# Mutating a nanobody against a glutamine amidotransferase

The target is a type 1 glutamine amidotransferase from Polycladospora coralii.

Target sequence: MSKPLRIHYVQHVPFEGLGAIEHWAHAYQHRLSSTPMYETVHHFPNIADIDWLIVMGGPMGVSDDAVYPWLKAEKDFIRKAIDADKKVLGICLGSQLIADVLGAKVYRGEEKEIGWFPIIQTQEAIQDPIFKGLPTEMNVFHWHGDVAEVPTNAVCLATSPGCPNQIFRYGEHVWGLQFHFEMTEKTIQALIKNCAQDLAEPGRFMMNAIEIQHQAKNNLLDNQKWLYHLLHQMAIRS

Starting nanobody, numbered sequentially along the chain: QVQLVESGGGLVQVGGSLRLSCVVSGSVSIIPIMGWYRQAPGKRREMVADILISGRTFYAGSVKGRFTISRDNAKKTSYLQMNNVKPEDTGVYYCRLISRSIYWGQGTQVTVSS

All the structures and effects described here are computed predictions, and none has been measured in an experiment.

1. What happens when the nanobody's Ile30, in CDR1, is mutated to Tyr? Result: The modelled interface improves greatly. Ile30 lies against the target's Gln123 and Ile126. Tyrosine keeps both contacts, adds Thr122 and hydrogen bonds to the backbone of Gln121, probably thanks to its longer reach and polar tip. Elsewhere, the nanobody's Ser29 loses its hydrogen bonds to Gln123, while its Arg56 gains bonds to the target's Glu137 and Asn139, and its Arg96 to the backbone of Pro161. Tyr30 is carried forward.

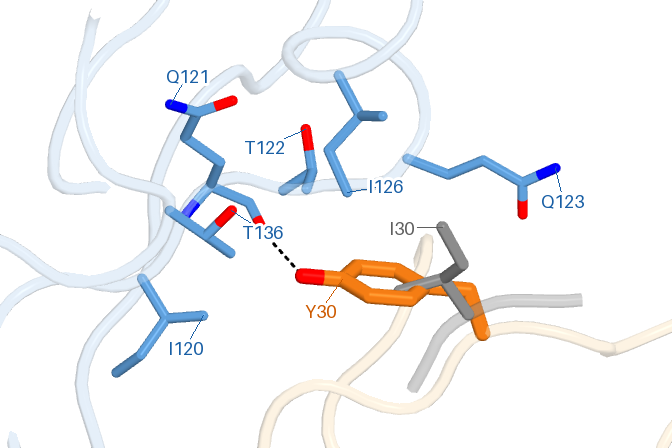
Ile30 to Tyr, with the old side chain gray, the new one orange, and target residues including Gln121, Thr122, Gln123 and Ile126 blue. Here and below, any dashes link polar atoms that lie close in one sampled model; the text counts only contacts that most of the models share.

2. How does the design respond to Arg100 to Ser in CDR3? Result: This mutation is predicted to improve binding. Arginine rests on the target's Glu124 and forms a salt bridge with it, whereas serine offers just a hydrogen bond. One possible explanation is that a short side chain satisfies the glutamate without the cost of immobilizing a long, flexible one. Ser100 stays.

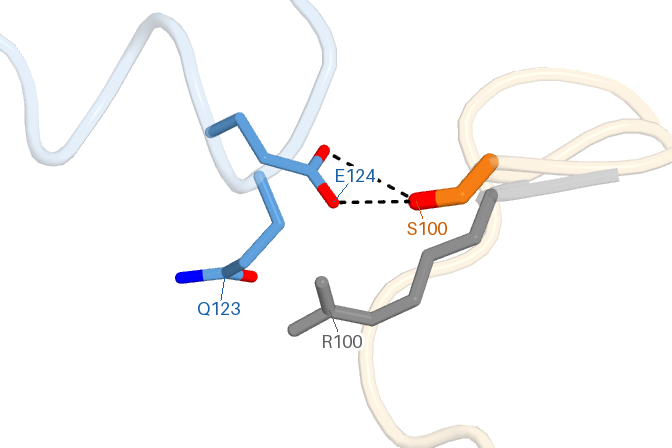
Arg100 to Ser beside the target's Gln123 and Glu124.

3. What does Ile102 to Leu, also in CDR3, do? Result: Computed binding goes down sharply. Both isomers touch the target's Pro164, so the contacts do not explain the drop. Isoleucine branches closer to the backbone, which may suit the local shape better. Ile102 is retained.

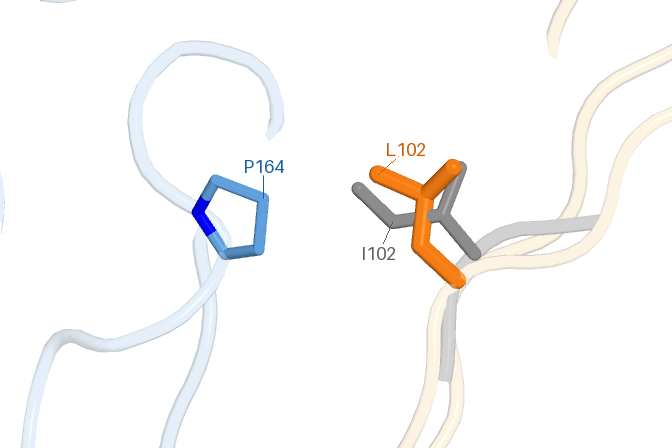
Ile102 to Leu next to the target's Pro164.

4. What about three CDR1 mutations together: Tyr30 to Ile, Pro32 to Phe and Ile33 to Leu? Result: The mutant is expected to be a much weaker binder, and it cannot be placed on the target with confidence. In the best design so far, Tyr30 holds the target's Gln121 backbone, Pro32 sits on Ile120, and Ile33 covers Ile120, Thr159, Ser160 and Pro161. Replacing a rigid proline and both flanking contact residues could reshape the loop, but the blame cannot be divided. All three are discarded.

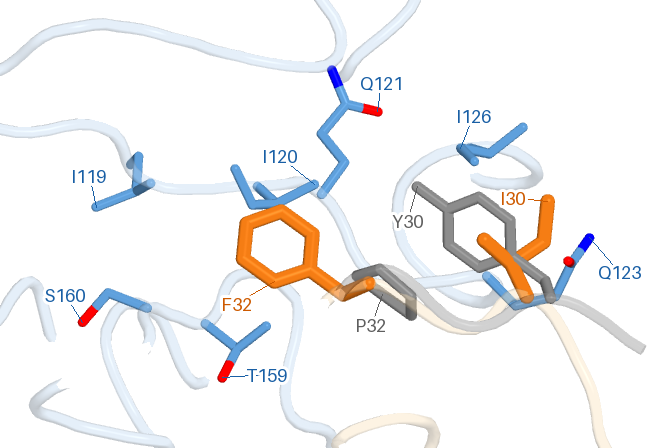
Tyr30 to Ile and Pro32 to Phe, with the mutant superimposed on the earlier pose near the target's Ile120, Gln123 and Ile126.

5. How does Arg96 to Tyr in CDR3 fare? Result: The modelled interface deteriorates badly. Arg96 hydrogen bonds to the backbone of the target's Pro161, but also sits near the positively charged Arg204. Tyrosine removes that charge conflict, loses the bond and only grazes Arg204. The bond may matter more than the repulsion, and Arg96 remains.

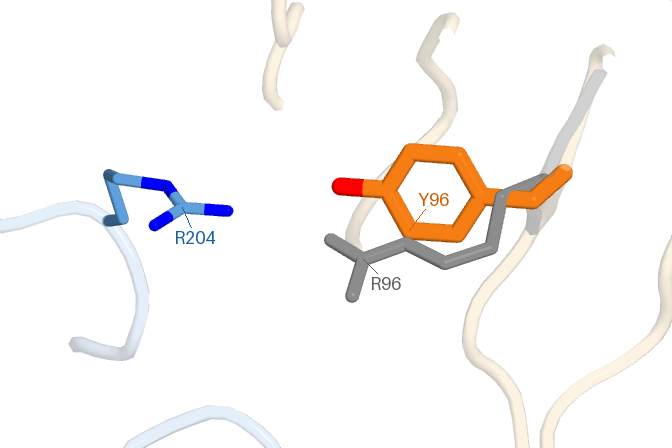
Arg96 to Tyr near the target's Arg204, with the previous nanobody superimposed on the new pose.

6. What comes of combining Asp50 to Leu, Phe58 to Ser and Tyr59 to Arg in CDR2? Result: The combination is computed to be highly unfavorable. Leu50 touches the target's Pro161 and Phe205 but cannot make aspartate's salt bridge to Arg204. Ser58 gives up the ring's packing against Pro118, Pro161 and Phe205, and Arg59 finds no lasting partner. The nanobody's Arg96 also trades its Pro161 bond for a salt bridge to the target's Glu110. Lost nonpolar packing is a plausible cause, though no mutation is isolated. None is kept.

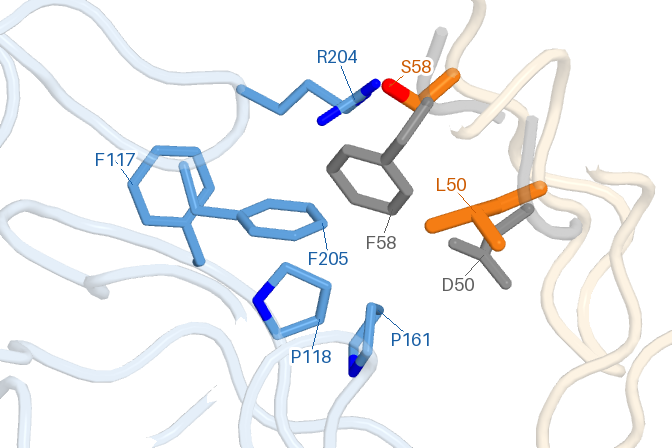
Asp50 to Leu and Phe58 to Ser among the target's Pro118, Pro161, Arg204 and Phe205.

7. And Asp50 to Leu with Phe58 to Leu, plus Ser99 to Ala in CDR3? Result: These mutations are predicted to impair binding severely. The nanobody shifts on the target, and both leucines contact only Pro161, giving up the Arg204 salt bridge and the packing on Pro118 and Phe205. Residue 99 stays marginal, while Arg96 again loses its backbone bond. Nonpolar character alone seems insufficient on this patch. The best design so far is unchanged.

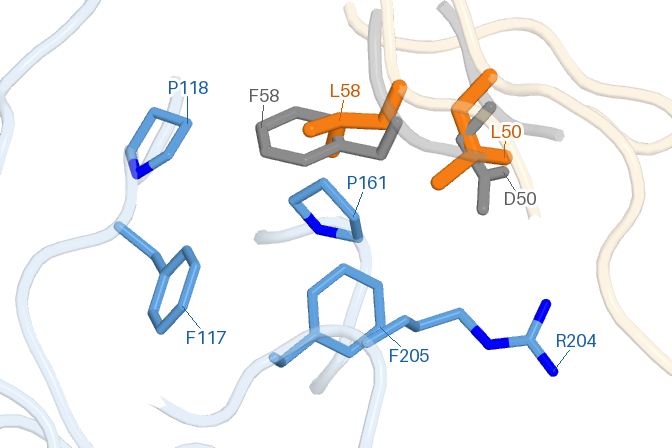
Phe58 to Leu and Asp50 to Leu, shown with the target's Pro118, Pro161, Arg204 and Phe205.

8. What is the effect of Val28 to Ile, Leu52 to Phe and Ile102 to Val, one in each CDR? Result: Computed binding goes up. Phe52 keeps leucine's contacts with the target's Pro118, Ile120 and Pro161, and extends to Glu137. Residue 28 has no stable contact before or after. Val102 still meets Pro164 and shares isoleucine's branching near the backbone. The broader ring at 52 is a likely contributor, but its effect is not separated from the others. All three are carried forward.

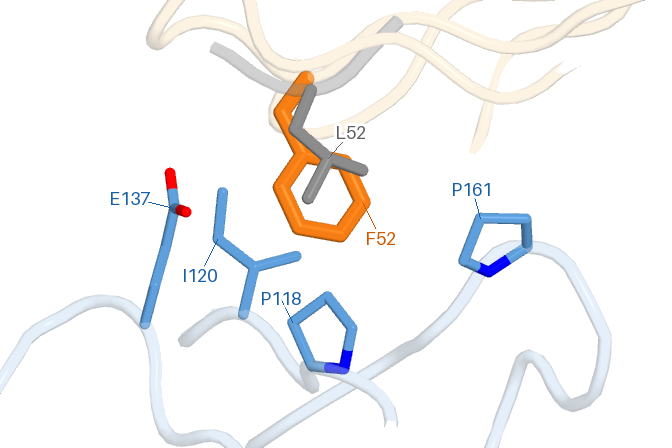
Leu52 to Phe amid the target's Pro118, Ile120, Glu137 and Pro161.

9. What follows from Ile98 to Tyr in CDR3? Result: The mutant is expected to bind far more weakly. Isoleucine nestles against the target's Thr159 and Pro164. Tyrosine keeps Pro164 but leaves Thr159 for Ser160 and Pro161. It hydrogen bonds to the Pro161 backbone, while the nanobody's Arg96 loses its own bond there. The bulky ring may therefore displace useful interactions as it makes new ones. Ile98 stays.

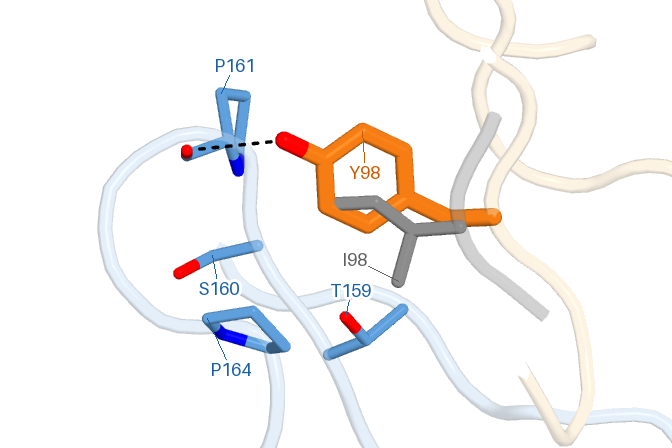
Ile98 to Tyr beside the target's Thr159, Ser160, Pro161 and Pro164.

10. How does Phe52 to Glu in CDR2 affect the complex? Result: The change is computed to be very unfavorable, with no reliable bound arrangement emerging. Phenylalanine covers the target's nonpolar Pro118, Ile120 and Pro161, along with Glu137. In that position, glutamate would probably bury a negative charge next to another one. Phe52 is retained.

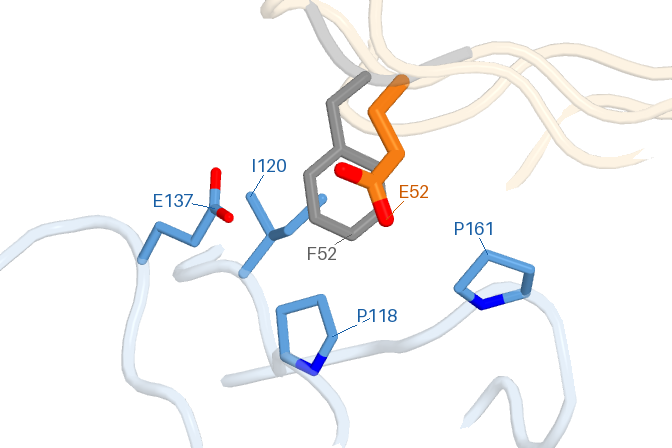
Phe52 to Glu with the target's Pro118, Ile120, Glu137 and Pro161.

11. What happens with Asp50 to Asn in CDR2? Result: Computed binding is essentially unchanged. Asparagine keeps the contact with the target's Pro161 but loses the salt bridge to Arg204. The nanobody's framework appears to compensate: Glu46 pairs with Arg204, and Met47 bonds to it through its backbone while also touching Phe205. The original salt bridge thus looks replaceable. With no clear gain, Asp50 stays.

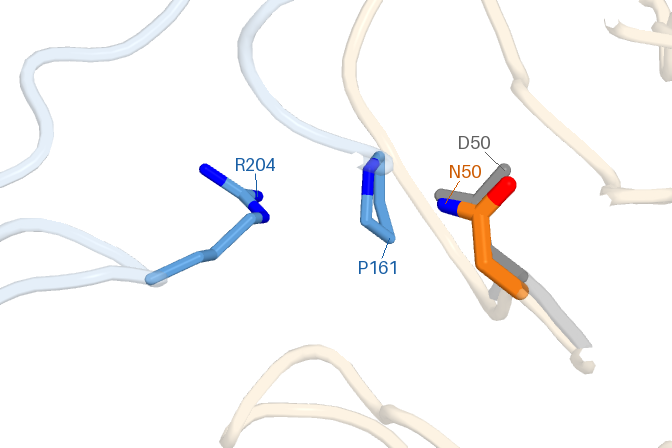
Asp50 to Asn near the target's Pro161 and Arg204.

12. What does Ser29 to Asn in CDR1 do? Result: The modelled interface is about as good as before. By now serine only brushes the target's Gln123, and asparagine makes no consistent contact, so there is probably little at stake here. The nanobody's Phe58 picks up a contact with the target's Arg204, to no evident benefit. Ser29 remains.

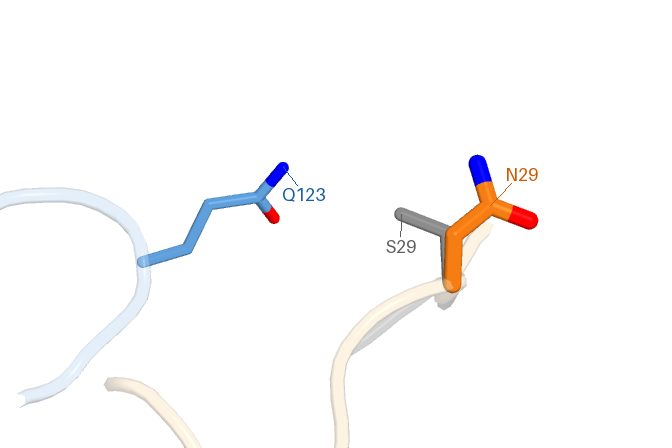
Ser29 to Asn beside the target's Gln123.

13. How does Phe58 to Leu fare on its own? Result: It is predicted to impair binding. Phenylalanine spans the target's Pro118, Pro161 and Phe205, whereas leucine reaches only Pro161. The nanobody's Ile98 also loses touch with the target's Pro164. A broad, flat ring seems better suited to bridging two prolines and an aromatic residue. Phe58 is kept.

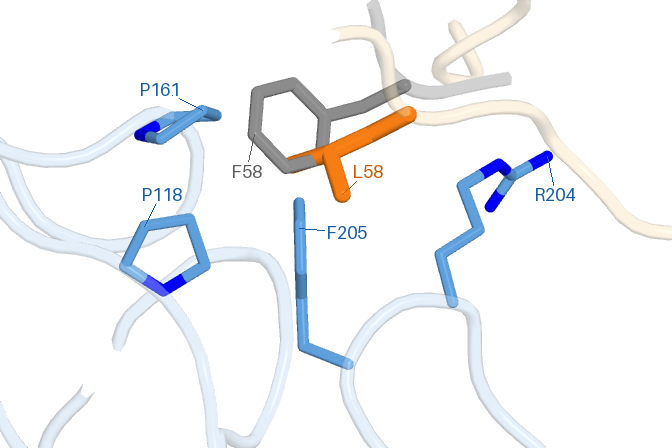
Phe58 to Leu among the target's Pro118, Pro161, Arg204 and Phe205.

14. What about Ser54 to Ala, Phe58 to Tyr and Tyr59 to Trp, all in CDR2? Result: The modelled interface deteriorates. Alanine lacks the hydroxyl with which Ser54 hydrogen bonds to the target's Glu137. Tyr58 retains Pro118 and Phe205 but loses Pro161, and Trp59 skims Arg204 just as tyrosine does. Either lost interaction could contribute. The set is dropped.

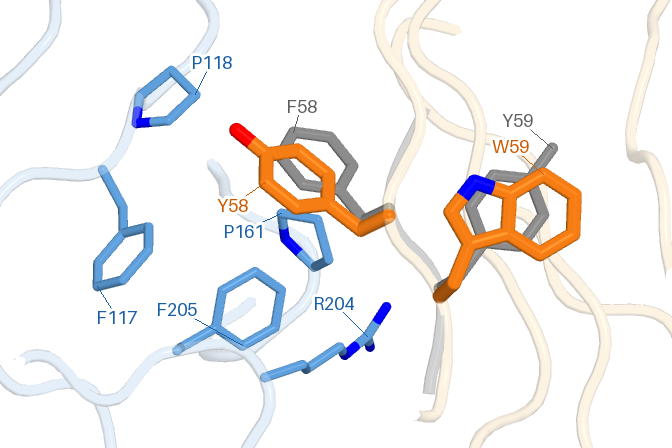
Phe58 to Tyr and Tyr59 to Trp, shown with the target's Pro118, Pro161, Arg204 and Phe205.

15. What is the outcome of Ser29 to Ala, Asp50 to Tyr and Tyr59 to Arg? Result: This mutant is expected to be a weaker binder. Ala29 and Arg59 lose the faint contacts of their predecessors. Tyr50 touches the target's Pro161 without a salt bridge to Arg204, which again pairs with the nanobody's Glu46. This time, though, Phe58 loses the target's Phe205. Crowding by Tyr50 is one possibility, but the three effects cannot be separated. None is adopted.

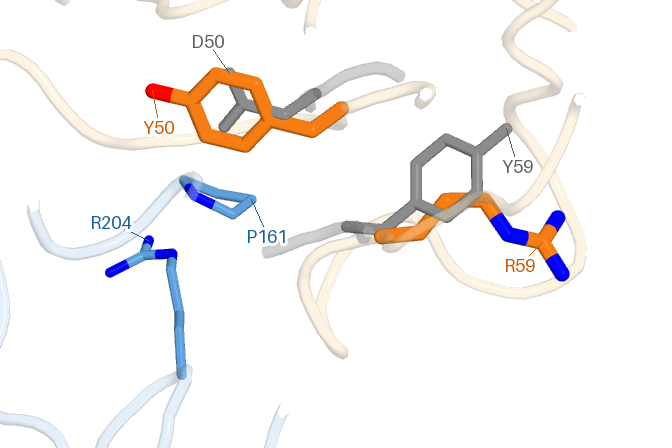
Asp50 to Tyr and Tyr59 to Arg near the target's Pro161 and Arg204.

The best design overall is mutant 8, which differs from the start by Val28 to Ile, Ile30 to Tyr, Leu52 to Phe, Arg100 to Ser and Ile102 to Val. It is predicted to bind far better than the starting nanobody, and its interface is modelled with confidence.

Final sequence: QVQLVESGGGLVQVGGSLRLSCVVSGSISYIPIMGWYRQAPGKRREMVADIFISGRTFYAGSVKGRFTISRDNAKKTSYLQMNNVKPEDTGVYYCRLISSSVYWGQGTQVTVSS

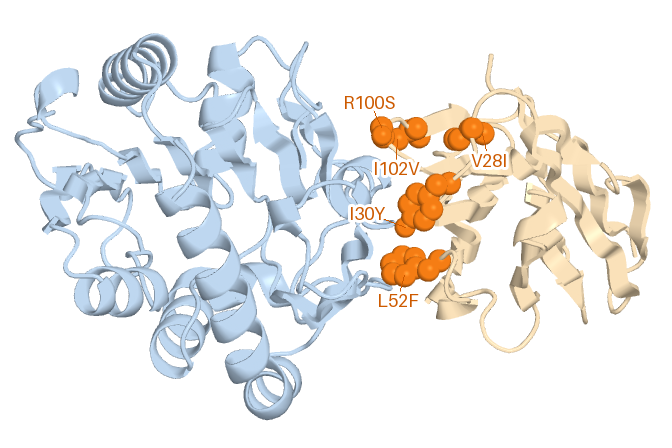
The final complex, with the target pale blue, the nanobody pale orange and side chains that differ from the start as orange spheres.

For this target, the predictions favor nonpolar coverage of its Pro118, Ile120, Pro161 and Phe205, supplied by the nanobody's Pro32, Ile33, Phe52 and Phe58. They favor compact, branched side chains at nanobody positions 98 and 102, against the target's Pro164. Around this core, Tyr30 and Arg96 hydrogen bond to the target's backbone, Ser54 and Arg56 engage its Glu137, and a small serine at 100 suits its Glu124. Nanobody position 50 accepts Asp or Asn, and positions 28 and 29 make little contact.

The predictions argue against Glu at 52, a smaller side chain at 58, Tyr at 96 or 98, and Leu at 102. Changing 30, 32 and 33 together also fares poorly in the models, as do Leu and Tyr at 50, although those appear only in combination with other mutations.